# A minibinder against a Bifidobacterium IrrE N-terminal-like domain protein

## The starting design and how it sits

The starting design is a 77-residue, three-helix minibinder modelled against an IrrE N-terminal-like domain-containing protein from Bifidobacterium. The target sequence may represent just one domain.

Target sequence: MTYGAMRRAIVGLPVTISSALLPNGLWGCYDNENRVILIDRRLTYTAKRCVLTHELLHWRHGDAGCSNDRSKRERRTRWQTARLLIDPAELALAERMYDDDLWSIADELNVTTQVLTDYRATLNTSPNRIKERFFNA

Starting binder sequence: MGILGRLLDAYDRAKEVNTPEAREFGERFAELRRRLVEPNQILLEGNNEEAKRRYQALYREAKALLEEFYRRYPERQ

Backbone model:
Amino acid sequence: MTYGAMRRAIVGLPVTISSALLPNGLWGCYDNENRVILIDRRLTYTAKRCVLTHELLHWRHGDAGCSNDRSKRERRTRWQTARLLIDPAELALAERMYDDDLWSIADELNVTTQVLTDYRATLNTSPNRIKERFFNA
Amino acid sequence: MGILGRLLDAYDRAKEVNTPEAREFGERFAELRRRLVEPNQILLEGNNEEAKRRYQALYREAKALLEEFYRRYPERQ
């Protein structure tokens, strides 16, 4: 689903998505008090797609900016974003095509390199994945 | 989302526009998707250098076509 398709699919939800010029280093943000998502206008559509997914997860979870566990919450949201956007079969194909070329693999999957890196991190830390390997062996 | 899915999505967007120009884009999306099916299936099952070369050539063509379409119809992007 492209960025535009996502925007159209969520029109009826109680959250406002707006394009803005954000401070350097900030690609998007979620304001839980006002239910507003801001996405940096200068991003590529691939990056906007990834950022909108990430901020929609914050909206769904009701995340406030004042949480004491902000870095843990952000890490979990990044991992959830990656799991939503990357199909493991498509990743396996891209890896066969491009080996270690992170940029080419991410481009093939229409995600940012950060999302691809986050996805790979989820494969090594999932408790269910460890149990699944034990019970399937 | 992989290239087969992107071509299918763009095909649907072209049908929504439904001008002669957009229908021509739609036909080209469908043709590229058909040509990608076999090398994509081969590569899902294992390594194959011929299939890889075919996929990469078609991928570059498909990406260029997608970029051209969305340049002309940015609201569909």
């Amino acid at each position: 689903m492209t960025y535009g398709a996502m925007r159209r699919a969520i029109v009826g939800l109680p959250v406002t998505i707006s394009s803005a010029l954000l401070p350097n280093g900030l690609w998007g943000c979620y304001d839980n008090e006002n239910r507003v998502i801001l996405i940096d206008r200068r991003l590529t559509y691939t990056a906007k797609r990834c950022v909108l997914t990430h901020e929609l997860l914050h909206w769904r979870h009701g995340d406030a900016g004042c949480s004491n566990d902000r870095s843990k919450r952000e890490r979990r949201t990044r991992w959830q974003t990656a799991r939503l956007l990357i199909d493991p079969a498509e990743l396996a194909l891209a890896e066969r095509m491009y080996d270690d070329d992170l940029w080419s693999i991410a481009d093939e999957l229409n995600v940012t390199t950060q999302v691809l890196t986050d996805y790979r991190a989820t494969l090594n830390t999932s408790p269910n994945r460890i149990k699944e390997r034990f019970f399937n062996a | 989302m992989g290239i087969l899915g992107r071509l299918l999505d763009a095909y649907d967007r072209a049908k929504e526009v439904n001008t002669p120009e957009a229908r021509e884009f739609g036909e080209r999306f469908a043709e590229l998707r058909r040509r990608l099916v076999e090398p994509n299936q081969i590569l899902l099952e294992g390594n194959n250098e011929e299939a890889k070369r075919r996929y990469q050539a078609l991928y570059r063509e498909a990406k260029a076509l997608l970029e051209e379409f969305y340049r002309r119809y940015p609201e569909r992007q």

Every structure and every effect on binding described here comes from computer prediction, and none is measured.

Binder helix 3 lies across target L93, M97, D107 and E108, while L43 and L44 of binder helix 2 cover the patch around target A89 and L93. The binder's N-terminus meets target M1, E90 and L109, with helix 1 close by. Its C-terminal tail reaches target Y45 and the target's first few residues.

Below, target residues are always marked as such, and all others belong to the binder. Each variant is made from the best design so far, called the template, and compared with it.

## Helix 3 and the N-terminal region

Q56, on helix 3, rests against target M97. Does the Q56R variant lose or gain affinity relative to the starting design?

It is predicted to gain affinity. Arginine keeps the packing and adds a hydrogen bond to the backbone of target M97, probably helped by its longer reach. Q56R enters the template.

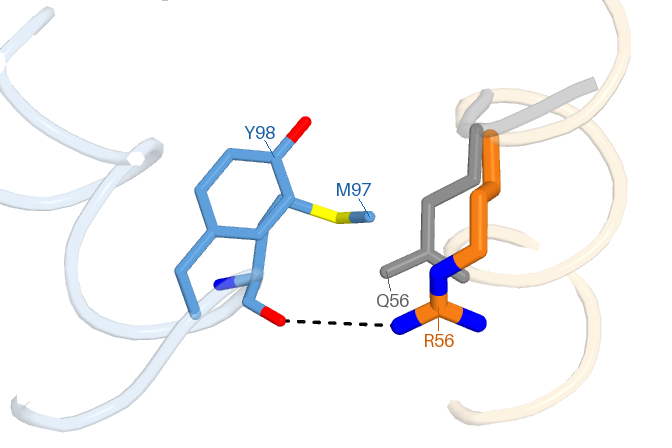
Q56R is shown beside target M97 and Y98, with the old side chain gray, the new one orange and target residues blue. Dashes in these pictures mark polar contacts in a single prediction; the discussion ignores those that don't recur across predictions.

D9, on helix 1, lies against target T2. Is D9R better, worse or the same for binding?

Far worse, by prediction, and the binder has no reliable placement. A long, positive side chain may fit poorly where a short acid meets the target's N-terminus.

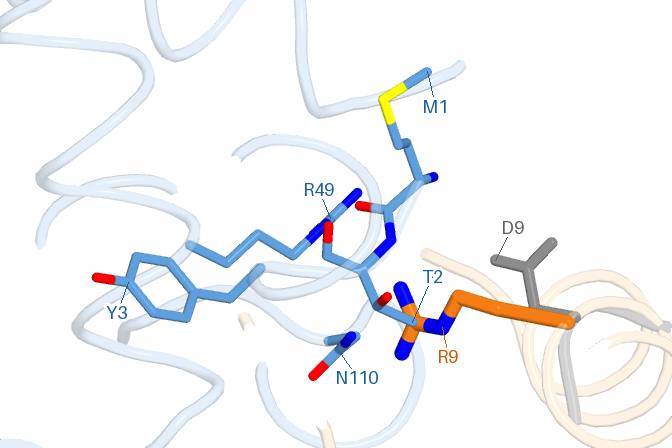
D9R is laid onto the template's pose near target M1, T2, Y3 and R49.

Binder M1 touches target M1 and T2, and its backbone hydrogen-bonds to that of target L109. What effect does M1S have on affinity?

Predicted affinity decreases. Serine hydrogen-bonds to target E90, but the methionine's contacts disappear, as does the bond from binder R6 to the backbone of target E108. Serine seems too small to hold this end in place.

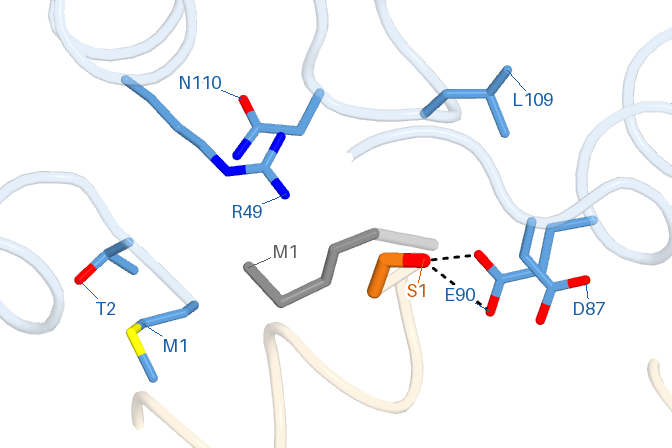
M1S is shown among target M1, T2, E90 and L109.

Y55, on helix 3, nestles among target L93, M97 and E108 and hydrogen-bonds to that glutamate. Does Y55W improve binding over the template?

No, computed binding declines sharply, and the pose becomes uncertain. Tryptophan is bulkier and lacks the hydroxyl, so it may match this partly hydrophobic, partly acidic site less well.

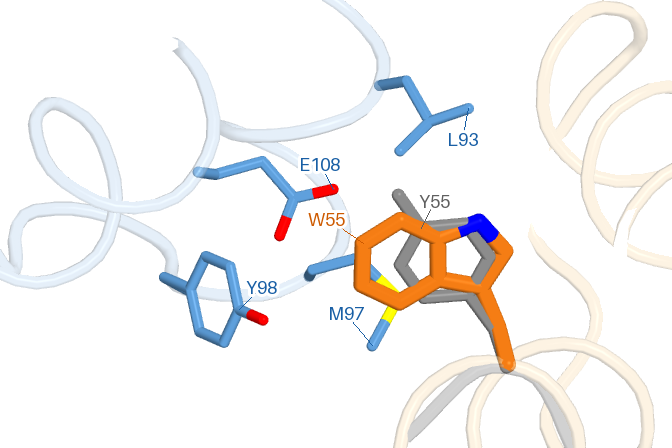
Y55W is laid onto the template's pose beside target L93, M97, Y98 and E108.

Farther along helix 3, K63 forms a salt bridge with target D107. Does K63E strengthen the binder's hold?

No, binding is expected to get much weaker, and no dependable pose emerges. The likely cause is that an attractive charge pair becomes a repulsive one.

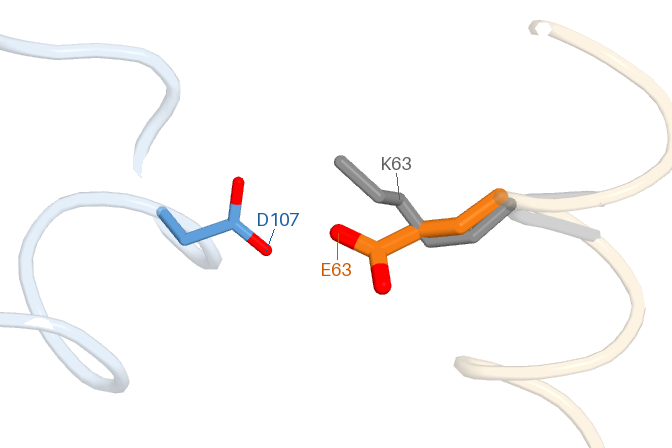
K63E is laid onto the template's pose opposite target D107.

## The loops beside target R96 and Y45

N47, in the loop between helices 2 and 3, only grazes target R96. Does N47L lose or gain affinity?

It loses a great deal of predicted affinity, leaving the binder's position unresolved. So faint a contact does not explain this, though asparagine may support the loop's shape.

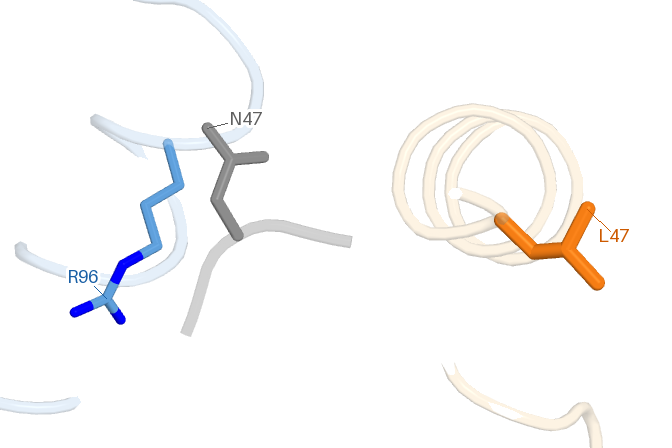
N47L is laid onto the template's pose near target R96.

P74, in the tail, just brushes target Y45. Is P74F better than the template, worse or the same?

It is modelled as far worse, with no convincing bound arrangement. Proline restricts the backbone, so its value may lie in organizing the tail.

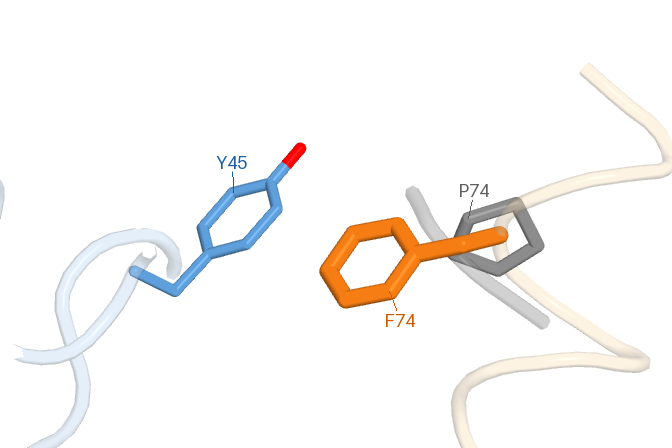
P74F is laid onto the template's pose next to target Y45.

## Helix 1, helix 3 and the loop before it

R13, on helix 1, sits near another positive charge, target R8. How does R13Y affect affinity?

Computed affinity decreases. Tyrosine finds no lasting target contact. The backbone of R76 gains a hydrogen bond to target T2, but D9 stops packing against target T2, and L44 against target A89. These losses may outweigh any relief from charge repulsion.

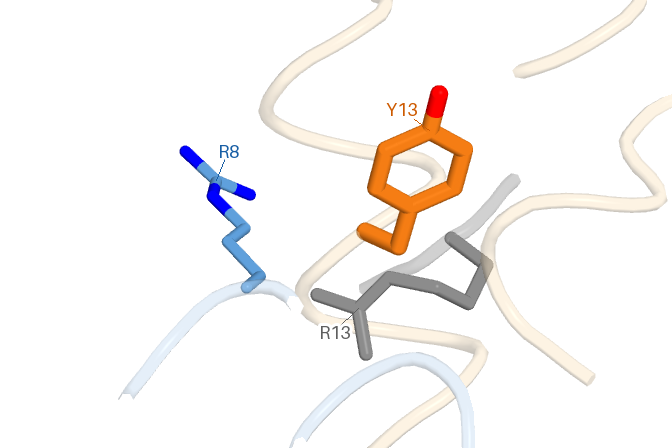
R13Y is shown with target R8.

The template still has R13 near target R8, and Y55 against target L93, M97 and E108. Does R13Y+Y55W improve binding?

No, predicted binding declines. Y13 again has no steady partner, while W55 touches target M97 and E108 but lacks tyrosine's hydrogen bond and its contact with target L93. K52 gains a salt bridge to target D99 and R76 a backbone hydrogen bond to target T2, yet D9, L43 and L44 each lose packing, which may account for the decline. The contacts do not explain why the pair fares less badly than Y55W alone.

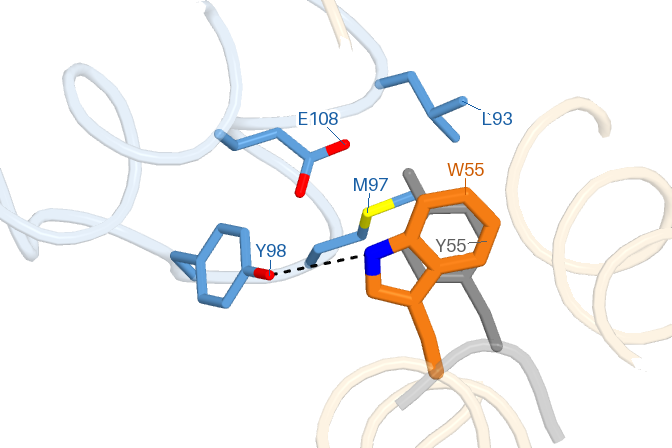
Y55W is shown with target L93, M97, Y98 and E108.

N47 lightly contacts target R96, and K63 pairs with target D107. Does N47R+K63Q tighten the hold on the target?

No, modelled binding gets far weaker, with no trustworthy pose. Glutamine cannot form the salt bridge, and arginine may disturb the loop, but their effects cannot be separated here.

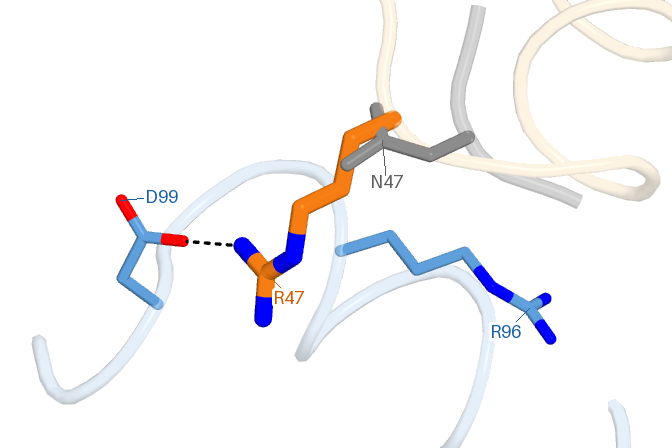
N47R is shown near target R96 and D99.

K52 hydrogen-bonds to the backbone of target R96 and leans on target M97, while nearby Y55 packs into its site and bonds to target E108. Does K52R+Y55F lose or gain affinity?

It is predicted to lose heavily, and its placement is uncertain. Phenylalanine lacks the hydroxyl suited to target E108, and arginine has a broader tip than lysine. Either could be responsible, conservative as both mutations look.

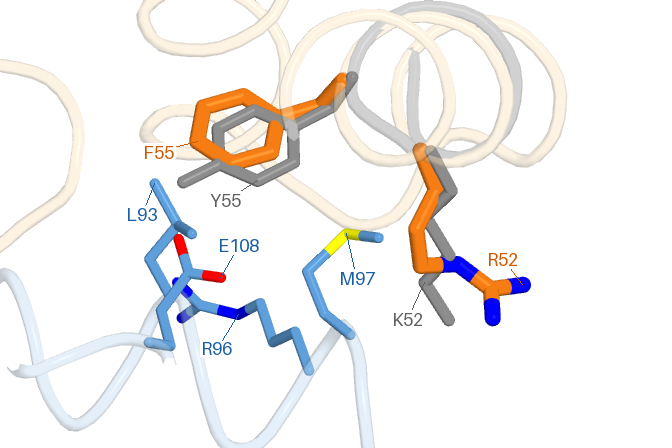
K52R+Y55F is laid onto the template's pose among target L93, R96, M97 and E108.

## Helix 2 and the hydrophobic patch

L44 covers target A89 and L93, and its backbone hydrogen-bonds to target R96. Is L44W better, worse or the same for binding?

Far worse in the prediction, which yields no settled pose. The large, rigid ring may not fit a space that suits leucine.

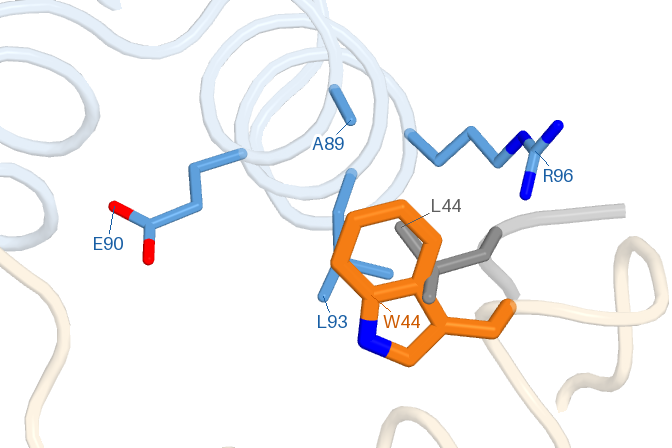
L44W is shown with target A89, E90, L93 and R96.

L44 sits on that same patch, while R56 packs against target M97 and bonds to its backbone. What does L44D+R56W do to affinity?

Expected affinity decreases steeply, and the binder cannot be placed reliably. Aspartate brings a charge to a hydrophobic surface, and tryptophan removes a flexible hydrogen-bond donor. Either or both may do the harm.

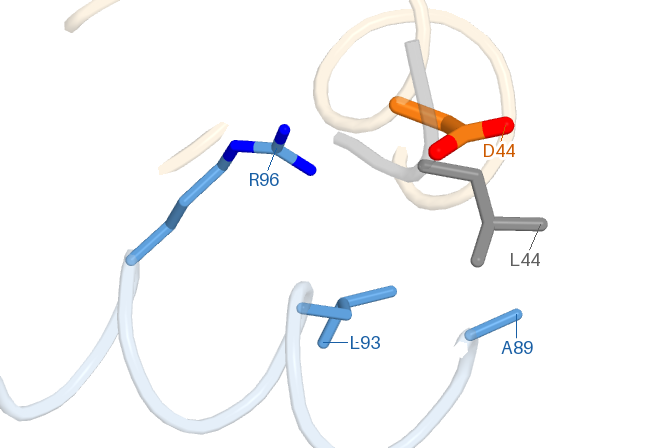
L44D is laid onto the template's pose by target A89, L93 and R96.

## Helix 3, the tail and the target's N-terminus

Y59, on helix 3, hydrogen-bonds to target D107 and rests on target E108, while R76 in the tail skims target R8. Does Y59R+R76L improve binding?

Yes, predicted binding improves, and both mutations join the template. R59 forms salt bridges with target D107 and E108, bonds to the backbone of the former and packs against the latter. L76 makes only marginal contact with target R8. Charge pairing at position 59 is a plausible cause, although neither mutation is tested alone.

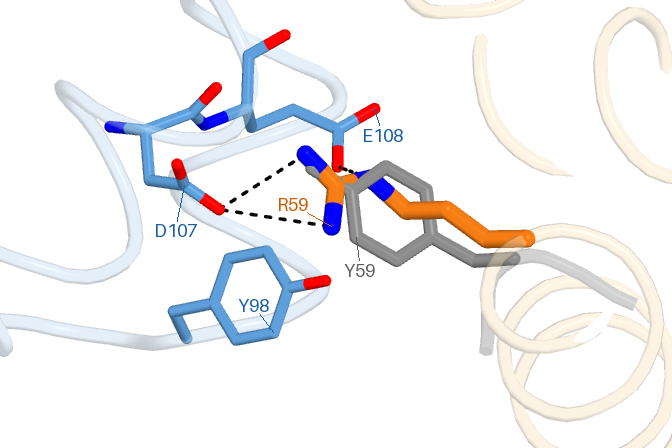
Y59R is shown with target Y98, D107 and E108.

R56 still packs against target M97 and hydrogen-bonds to its backbone. Does R56L strengthen the binder's grip?

No, computed binding gets much weaker. Leucine touches target Y98 instead of target M97. Together with Q56R, this suggests that the position suits a long, polar side chain that stays against the methionine.

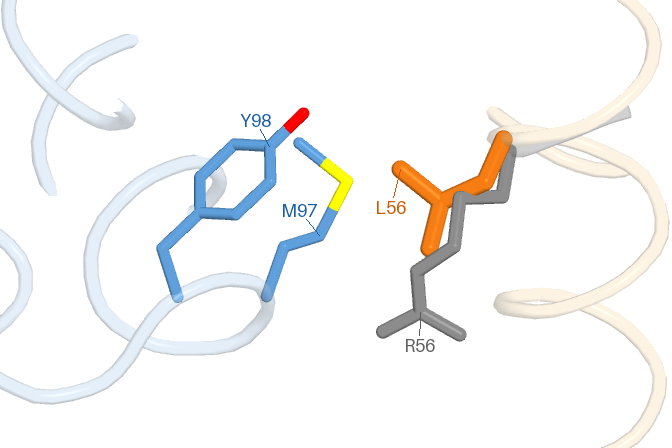
R56L is shown beside target M97 and Y98.

L76 has only a glancing contact with target R8. Does L76D lose or gain affinity?

It gains predicted affinity and becomes the template. D76 packs against target Y3, hydrogen-bonds to target Y45 and forms a salt bridge with target K48. Elsewhere, D9 and E75 gain hydrogen bonds to the backbones of target T2 and Y3, respectively, and E16 pairs with target R8. Q77 lets go of target G4 and Y45. The acid appears to reseat the tail beside a complementary charge.

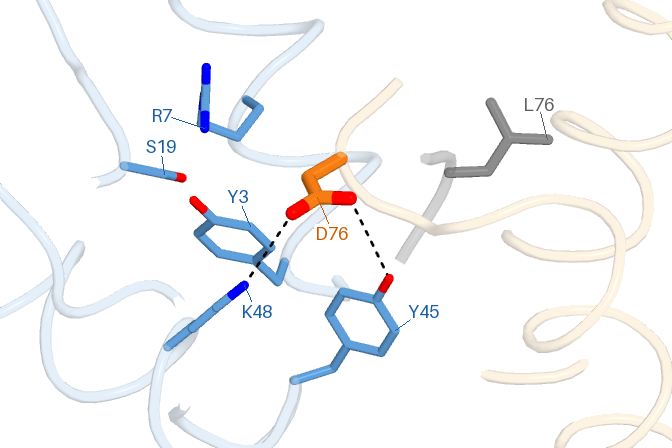
L76D is shown with the earlier binder laid onto the new pose, near target Y3, Y45 and K48.

D9 now hydrogen-bonds to both the side chain and backbone of target T2, and packs against target T2 and A5. Is D9V better, worse or the same?

It is predicted to be far worse, with no well-defined pose. Valine's side chain cannot make those hydrogen bonds. As with D9R, the result suggests that a small hydrogen-bond acceptor suits this spot.

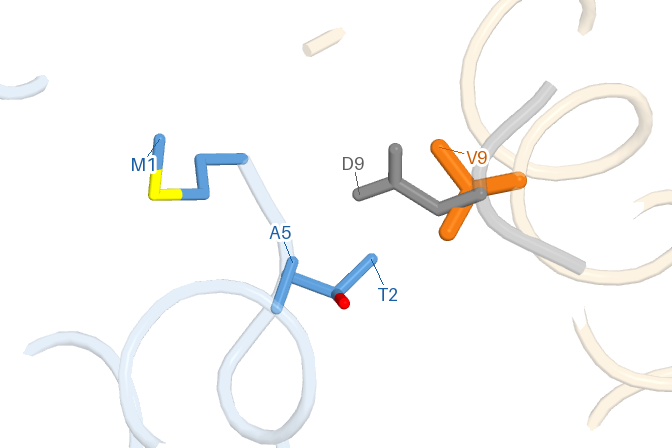
D9V is shown with target M1, T2 and A5.

## The whole interface

The best design carries Q56R+Y59R+R76D, with position 76 changing by way of leucine. It is predicted to bind far better than the starting design, and its interface is modelled with confidence.

Final binder sequence: MGILGRLLDAYDRAKEVNTPEAREFGERFAELRRRLVEPNQILLEGNNEEAKRRYRALRREAKALLEEFYRRYPEDQ

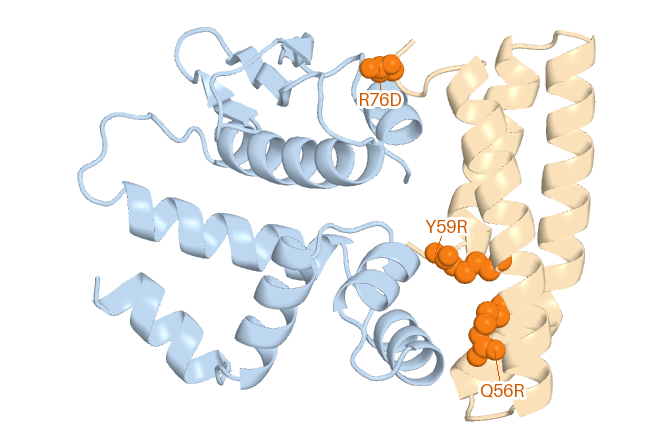
The final complex is shown with the target pale blue, the binder pale orange and the side chains that differ from the start as orange spheres.

## What this target wants from a binder

The predictions favor moderately sized hydrophobic side chains over target A89, L93 and M97, supplied by L43, L44 and Y55, whose hydroxyl also reaches target E108. Around them, they favor long, positive side chains on helix 3: K52 and R56 against target M97, R59 at target D107 and E108, and K63 at target D107.

Near the target's N-terminus, acids are favored, with D9 at target T2 and D76 at target Y3, Y45 and K48. The predictions also favor keeping M1 for its packing, along with R13, N47 and P74, whose value is not obvious from their contacts.

They argue against tryptophan at 44 or 55, leucine at 56, a negative charge at 63, and arginine or valine at 9.